A Minibinder for a Winged Helix-Turn-Helix Transcriptional Regulator

The binder covered a largely polar surface of a bacterial winged helix-turn-helix transcriptional regulator, formed by helices and their adjoining loops. Its 70 residues met this surface mainly through its second and third helices and nearby loops. All structures and binding effects were computed, not measured, and may be mistaken.

Target sequence: MDTCRPKPPLPARSLIDVGEAERLGVLFKSLAHPTRLRLLHAMIRAGELNVSDLAREVEMTAQAVSNQLQRLAEISVVTSRRDGLQIIYRVIDPCVPVLLERGWCHIDEFDATAVAEAETR

Starting binder sequence: SNLSPKGQKVKELLKKYIDEDDMEPQDVIDMVKLAKAGKMSEVKLDIKGFAHSLSEEKLEEVAEEIKALL

This is the structural model for those sequences.
């Protein structure tokens, strides 16, 4: 996947059209699952992992993990390759690591606000 | 739905504990296959994977209910 093309800052853009909003919605819905986020992070940490190793990491059966990975592959978030009898998965959407980073940043800002409020009470 | 009548009953049971958006029909089909094969520890493993907050006691109850439906 090519890198994201530069665009005007968000305030300077025309309103997102329905088609674009629907496509972004598909991506966000696919990521809005704790199990899928854990699978994605495991692959990012290791570079790539086979189904058995992923299943061990997230403590699920290989079949259950394979079902989740196939859904992520359908929208080109991950890809697979065969290596002998194993199927190896990796994250290929360059936006996914960025979304995880910003999501953690969001969580940190929320937690920091909650701590600051508790300290001033 | 691709689910059998018994599979549909298992799905309705699981929806009490697992977010419908997290679990696809194929996930239910695979859990039913595991249960019919007597692999109840694997059924519990996958239920816990979809519903991280369930207590071990509740996991046992849900697994027994699935077994009873089949």
């Amino acid at each position: 996947m090519d890198t994201c093309r530069p665009k005007p800052p968000l305030p300077a853009r025309s309103l997102i059209d329905v088609g674009e909003a629907e496509r972004l919605g598909v991506l966000f819905k696919s990521l809005a699952h704790p199990t899928r986020l854990r699978l994605l992070h495991a692959m990012i940490r290791a570079g790539e992992l086979n189904v058995s190793d992923l299943a061990r990491e997230v403590e699920m059966t290989a079949q259950a993990v394979s079902n989740q990975l196939q859904r992520l592959a359908e929208i080109s978030v991950v890809t697979s390759r065969r290596d002998g009898l194993q199927i190896i998965y990796r994250v290929i959407d360059p936006c996914v690591p960025v979304l995880l980073e910003r999501g953690w940043c969001h969580i940190d800002e929320f937690d920091a606000t909650a701590v600051a409020e508790a300290e001033t009470r | 739905s691709n689910l059998s009548p018994k599979g549909q009953k298992v799905k309705e049971l699981l929806k009490k504990y697992i977010d419908e958006d997290d679990m696809e029909p194929q996930d239910v089909i695979d859990m039913v296959k595991l249960a019919k094969a007597g692999k109840m520890s694997e059924v519990k493993l996958d239920i816990k994977g979809f519903a991280h907050s369930l207590s071990e006691e509740k996991l046992e109850e849900v697994a027994e209910e699935i077994k009873a439906l089949l």

Each variant of the binder was compared with the reference, the best design up to that point.

The first change, Gly49Asn, replaced a glycine in the third helix whose backbone hydrogen-bonded to the target's Thr35. Modeling suggested that the binder lost affinity, and it could not be placed reliably on the target. So close a backbone approach probably left little room for a side chain.

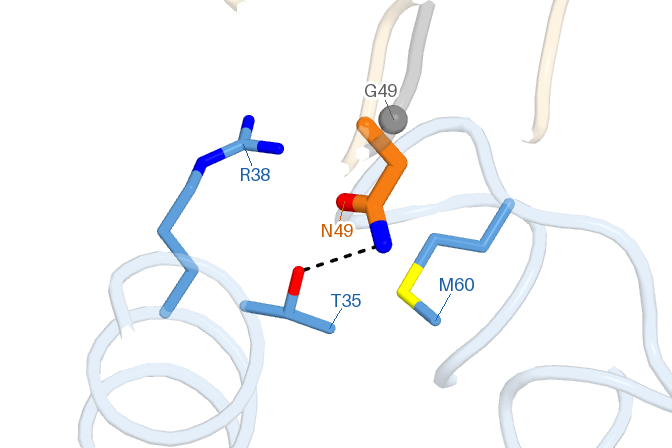
Gly49Asn near the target's Thr35, Arg38 and Met60, with the old side chain gray, the new one orange and target residues blue. Each close-up shows one of several predicted models, with close polar atoms joined by dashes; the text follows the consensus of the predictions, so the two can differ.

Glu24Gln neutralized a loop residue that lay against the target's Arg71. With this change, the models indicated, binding would probably be improved, and the variant became the reference. Gln24 only grazed Arg71, but the binder's Asp21 gained a backbone hydrogen bond to it, and Asp22 formed a salt bridge with the target's Arg36. Removing one charge from this acidic loop may have let its neighbors settle more favorably.

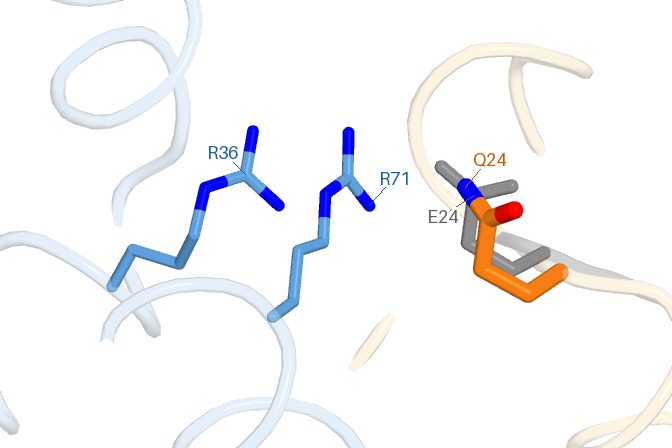
Glu24Gln with the target's Arg36 and Arg71.

Asp27Leu and His52Leu were made together. Asp27, in the second helix, had hydrogen-bonded to the target's Asn67, while His52, in a loop, had rested on the target's Pro34 and hydrogen-bonded to Thr35. The pair was predicted to hurt binding badly, and no dependable binding mode emerged. Leucine could make neither side-chain hydrogen bond, although the two changes' shares of the loss were unknown.

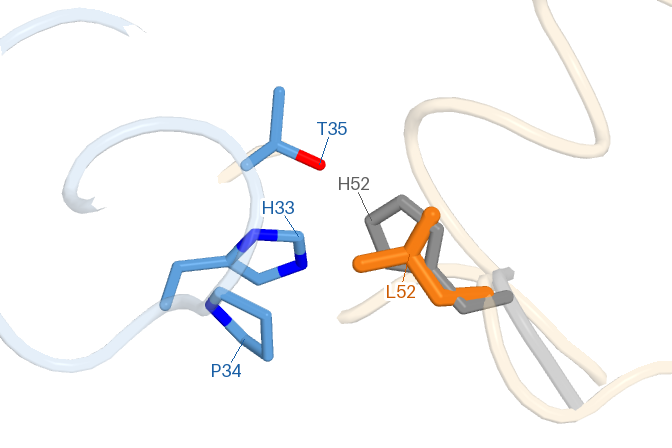
His52Leu with the target's His33, Pro34 and Thr35.

Asp27Thr put a short, neutral polar residue at that same contact with Asn67. In the model, the binder lost affinity. Thr27 scarcely reached Asn67, and new contacts from the binder's Gln26 to Asn67 and from Phe50 to the target's Gln68 did not compensate. The position seemed to need aspartate's reach or charge.

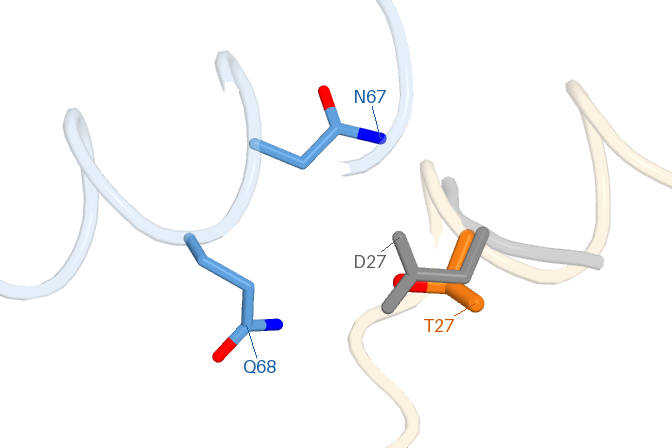
Asp27Thr with the target's Asn67 and Gln68.

Asp22Pro was paired with Asp30Asn. The loop residue Asp22 had engaged the target's His33, Arg36 and Arg71, while Asp30, in the second helix, had touched Gln63 and hydrogen-bonded to Asn67. If both changes were made, binding was expected to be severely compromised. The complex became uncertain. Proline removed a salt bridge and constrained the backbone, and asparagine removed another charge; either could have been responsible.

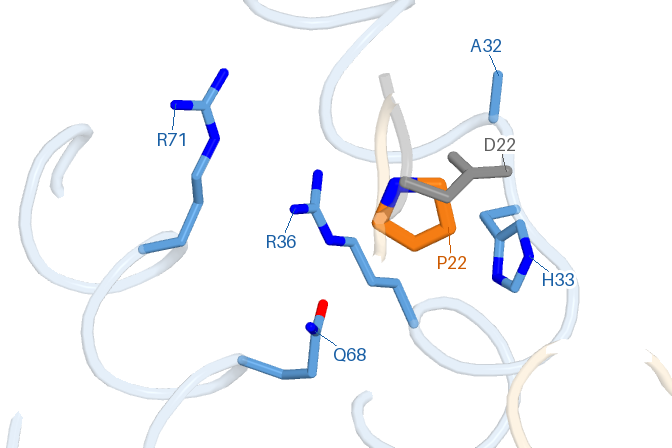
Asp22Pro with the target's His33, Arg36, Gln68 and Arg71.

Asp46Ala and Phe50Met both altered the third helix. Asp46 had hydrogen-bonded to the backbone and side chain of the target's Thr61, and Phe50 had lain against Met60, with its backbone bonded to His33. Predicted binding was hurt greatly, leaving no trustworthy placement. Losing a polar anchor and a rigid ring at once plausibly loosened this helix's hold.

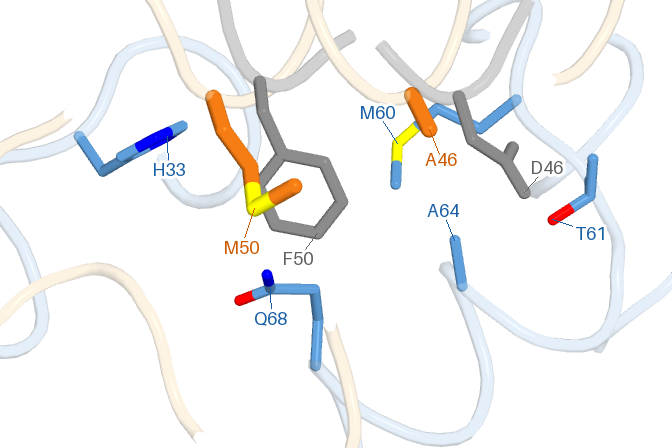
Asp46Ala and Phe50Met with the target's His33, Met60, Thr61 and Ala64.

Met40Pro and Gly49Glu combined a third-helix position lacking steady target contact with the glycine beside the target's Thr35. Modeling suggested that the binder lost much of its affinity, and its position was unresolved. Proline may have disturbed the helix, glutamate may have crowded the interface, or both.

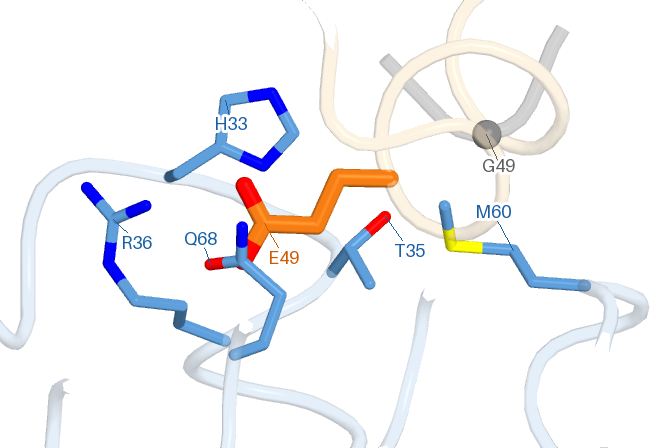
Gly49Glu, laid onto the earlier design's pose, with the target's His33, Thr35 and Met60.

Gly49Lys placed a long, positive side chain at that backbone contact with Thr35. Binding would probably be heavily compromised, according to the models, which found no convincing complex. Since neutral asparagine had also fared poorly alone, lack of space was the simplest explanation.

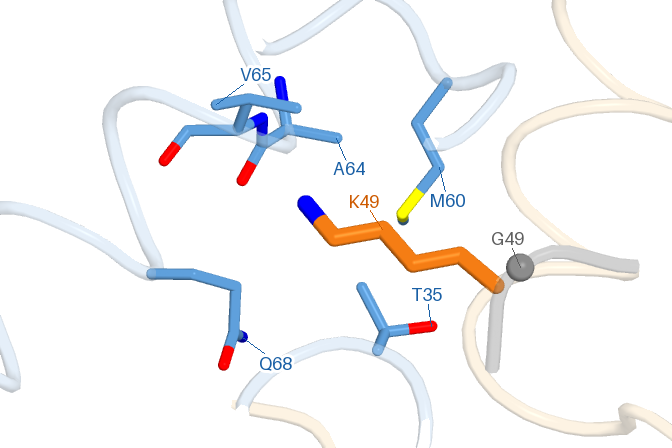
Gly49Lys, laid onto the earlier design's pose, with the target's Thr35, Met60 and Gln68.

Phe50Arg replaced the ring that rested on the target's Met60. This was computed to hurt binding severely, and the binder found no reliable position. A flexible, charged side chain was presumably a poor partner for nonpolar methionine.

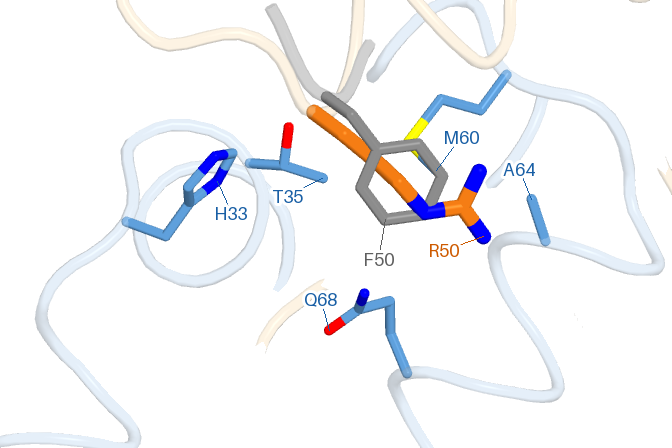
Phe50Arg with the target's His33, Met60 and Gln68.

Asp22Met and Glu42Arg replaced the salt-bridge partner of the target's Arg36 and a third-helix residue touching the target's Thr61. Modeling suggested a large loss of affinity, with no clear binding mode. Together the changes made the binder considerably less negative, which may have suited this arginine-bearing surface poorly, but neither could be blamed individually.

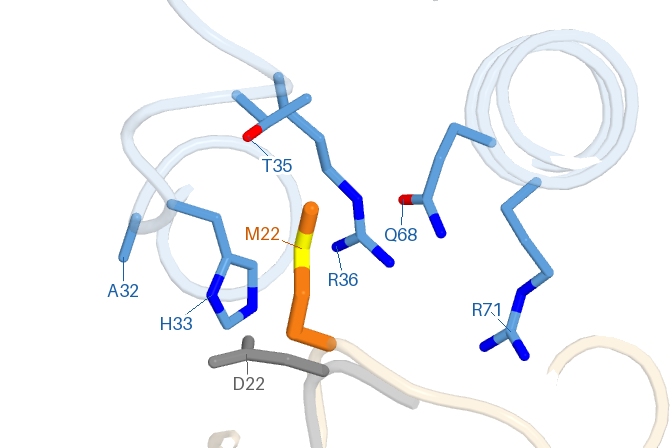
Asp22Met with the target's His33, Arg36 and Arg71.

Asp21Phe and Gln24Glu altered two loop residues that met the target's Arg71, the first through its backbone and the second only lightly. With both made, binding was expected to be compromised. Glu24 formed salt bridges with the target's Arg36 and Arg71, and the binder's Asp27 bonded to Gln68, but Phe21 made no lasting contact. The binder also lost the links from Asp22 to Arg36, Phe50 to His33 and His52 to Pro34. The new salt bridges apparently did not repay these losses.

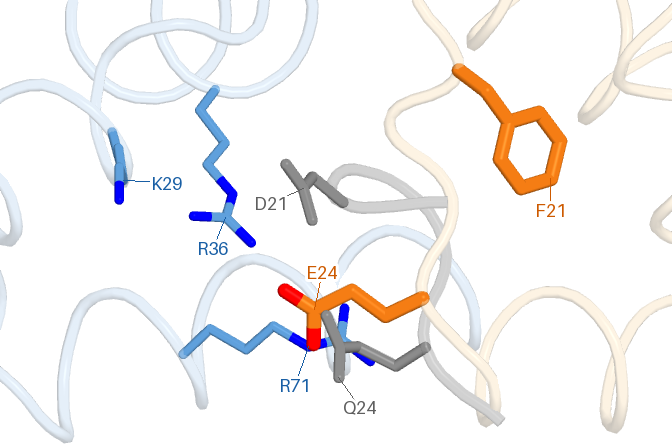
Asp21Phe and Gln24Glu with the target's Lys29, Arg36 and Arg71.

Glu42Asp shortened the acidic residue touching the target's Thr61. The change was predicted to help binding, and the variant became the reference. Asp42 still lay against Thr61, so the contacts did not explain the gain.

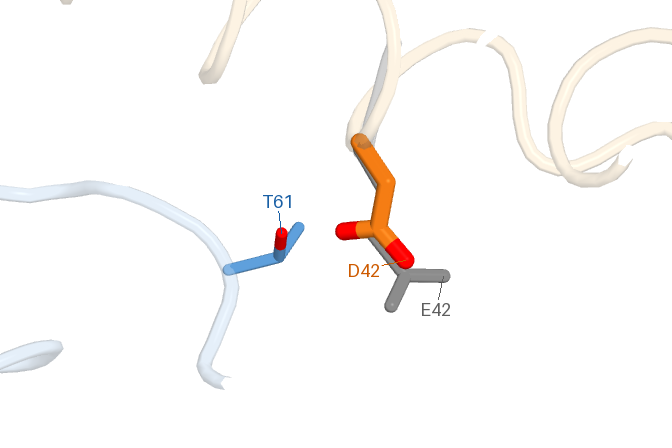
Glu42Asp with the target's Thr61.

Asp46Asn exchanged the carboxylate that hydrogen-bonded to the target's Thr61 for an amide. Modeling suggested that the binder lost a great deal of affinity. Asn46 nevertheless kept both hydrogen bonds, and the only contact lost was between the binder's Asp30 and the target's Gln63. The charge itself probably mattered, since a carboxylate generally accepts stronger hydrogen bonds than an amide of similar shape.

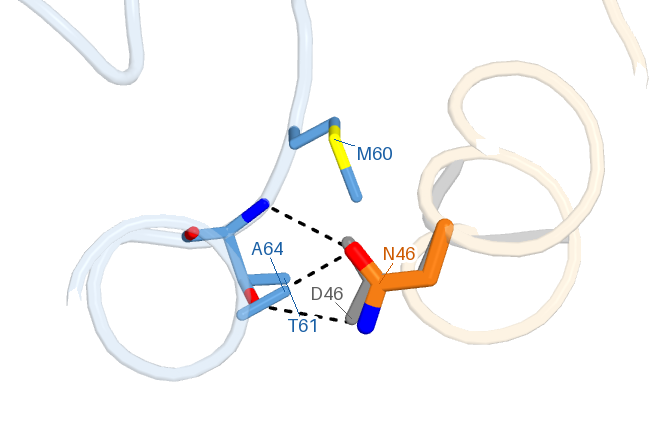
Asp46Asn with the target's Met60, Thr61 and Ala64.

Asp21Val altered the loop residue whose backbone bonded to the target's Arg71. If this change were made, the models implied, binding would be compromised. The bond persisted, leaving the decline unexplained by contacts; aspartate's charge or its suitability for a loop may have counted.

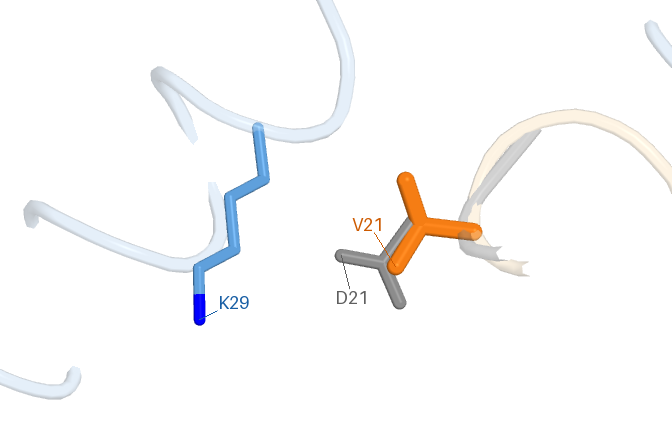
Asp21Val with the target's Lys29.

Asp21Asn and Gly49Glu changed the residues whose backbones bonded to the target's Arg71 and Thr35, respectively. The pair hurt predicted binding greatly, and the arrangement of the complex was uncertain. This fitted crowding at position 49, though a contribution from Asn21 could not be excluded.

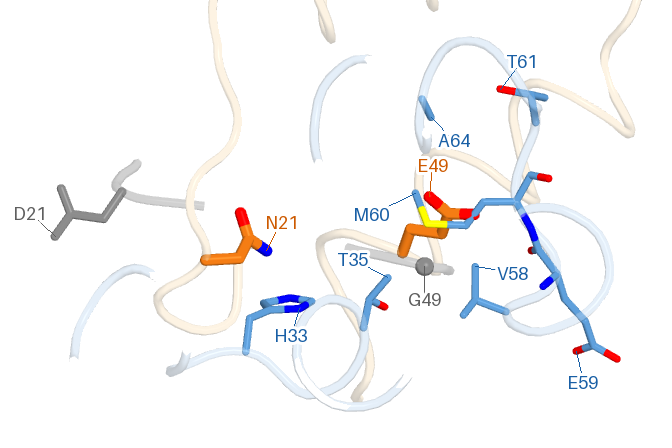
Asp21Asn and Gly49Glu, laid onto the earlier design's pose, with target residues including His33, Thr35 and Met60.

Lys11Tyr and Leu45Ala joined a first-helix position without steady target contact to a third-helix leucine lying against the target's Glu59 and Met60. Modeling suggested that the binder gained affinity, and both changes entered the reference. Tyr11 stayed clear of the target, and Ala45 only brushed the leucine's former partners. The binder's Asp27 gained a salt bridge with the target's Arg71, while Asp21 lost its bond to that arginine. A smaller residue at position 45 may have let the binder settle differently, but neither change was tested alone.

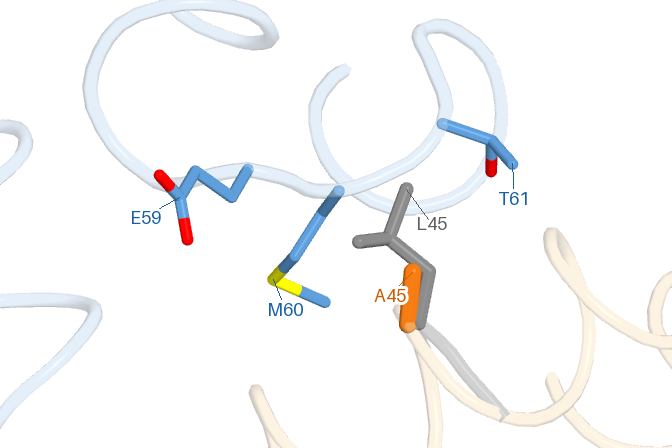
Leu45Ala with the target's Glu59, Met60 and Thr61.

Phe50His put a smaller, polar ring in place of the one against the target's Met60. Binding was expected to be severely compromised by this change. His50 kept the backbone bond to the target's His33 but lost the Met60 contact, suggesting, as arginine had, that nonpolar bulk mattered here.

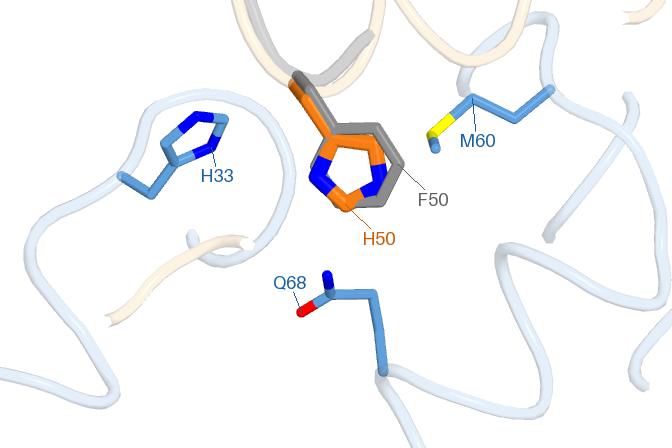
Phe50His with the target's His33, Met60 and Gln68.

The best design overall carried Lys11Tyr, Glu24Gln, Glu42Asp and Leu45Ala. It was predicted to bind far better than the starting binder, with a confidently modeled interface.

Final binder sequence: SNLSPKGQKVYELLKKYIDEDDMQPQDVIDMVKLAKAGKMSDVKADIKGFAHSLSEEKLEEVAEEIKALL

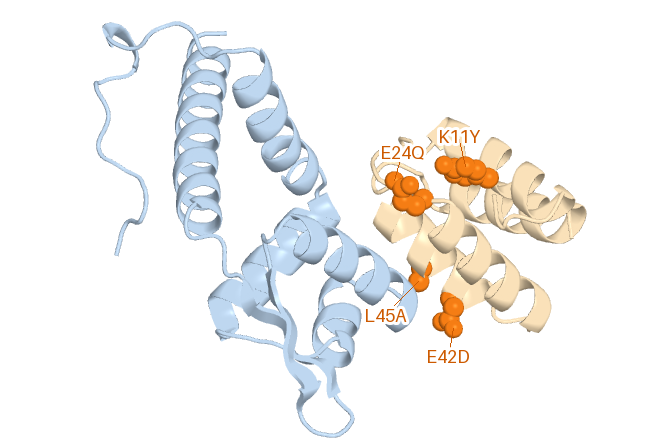
The final complex, with the target pale blue, the binder pale orange and side chains differing from the start as orange spheres.

For this target, the predictions favored three features in the binder's third helix: glycine at 49 beside the target's Thr35, phenylalanine at 50 against Met60, and a charged aspartate at 46 bonded to Thr61. They also favored aspartate at 27, facing the target's Asn67 and Arg71. The binder's Asp22 paired with the target's Arg36, Asp30 with Gln63 and Asn67, and His52 with Pro34 and Thr35, though these three were changed only in combinations. Around this core, glutamine was preferred to glutamate at 24, aspartate to glutamate at 42 and aspartate to valine at 21, and alanine at 45 did well alongside Tyr11. The changes to avoid, on these predictions, were added bulk at 49, polar replacements at 50, and loss of the charge at 27 or 46.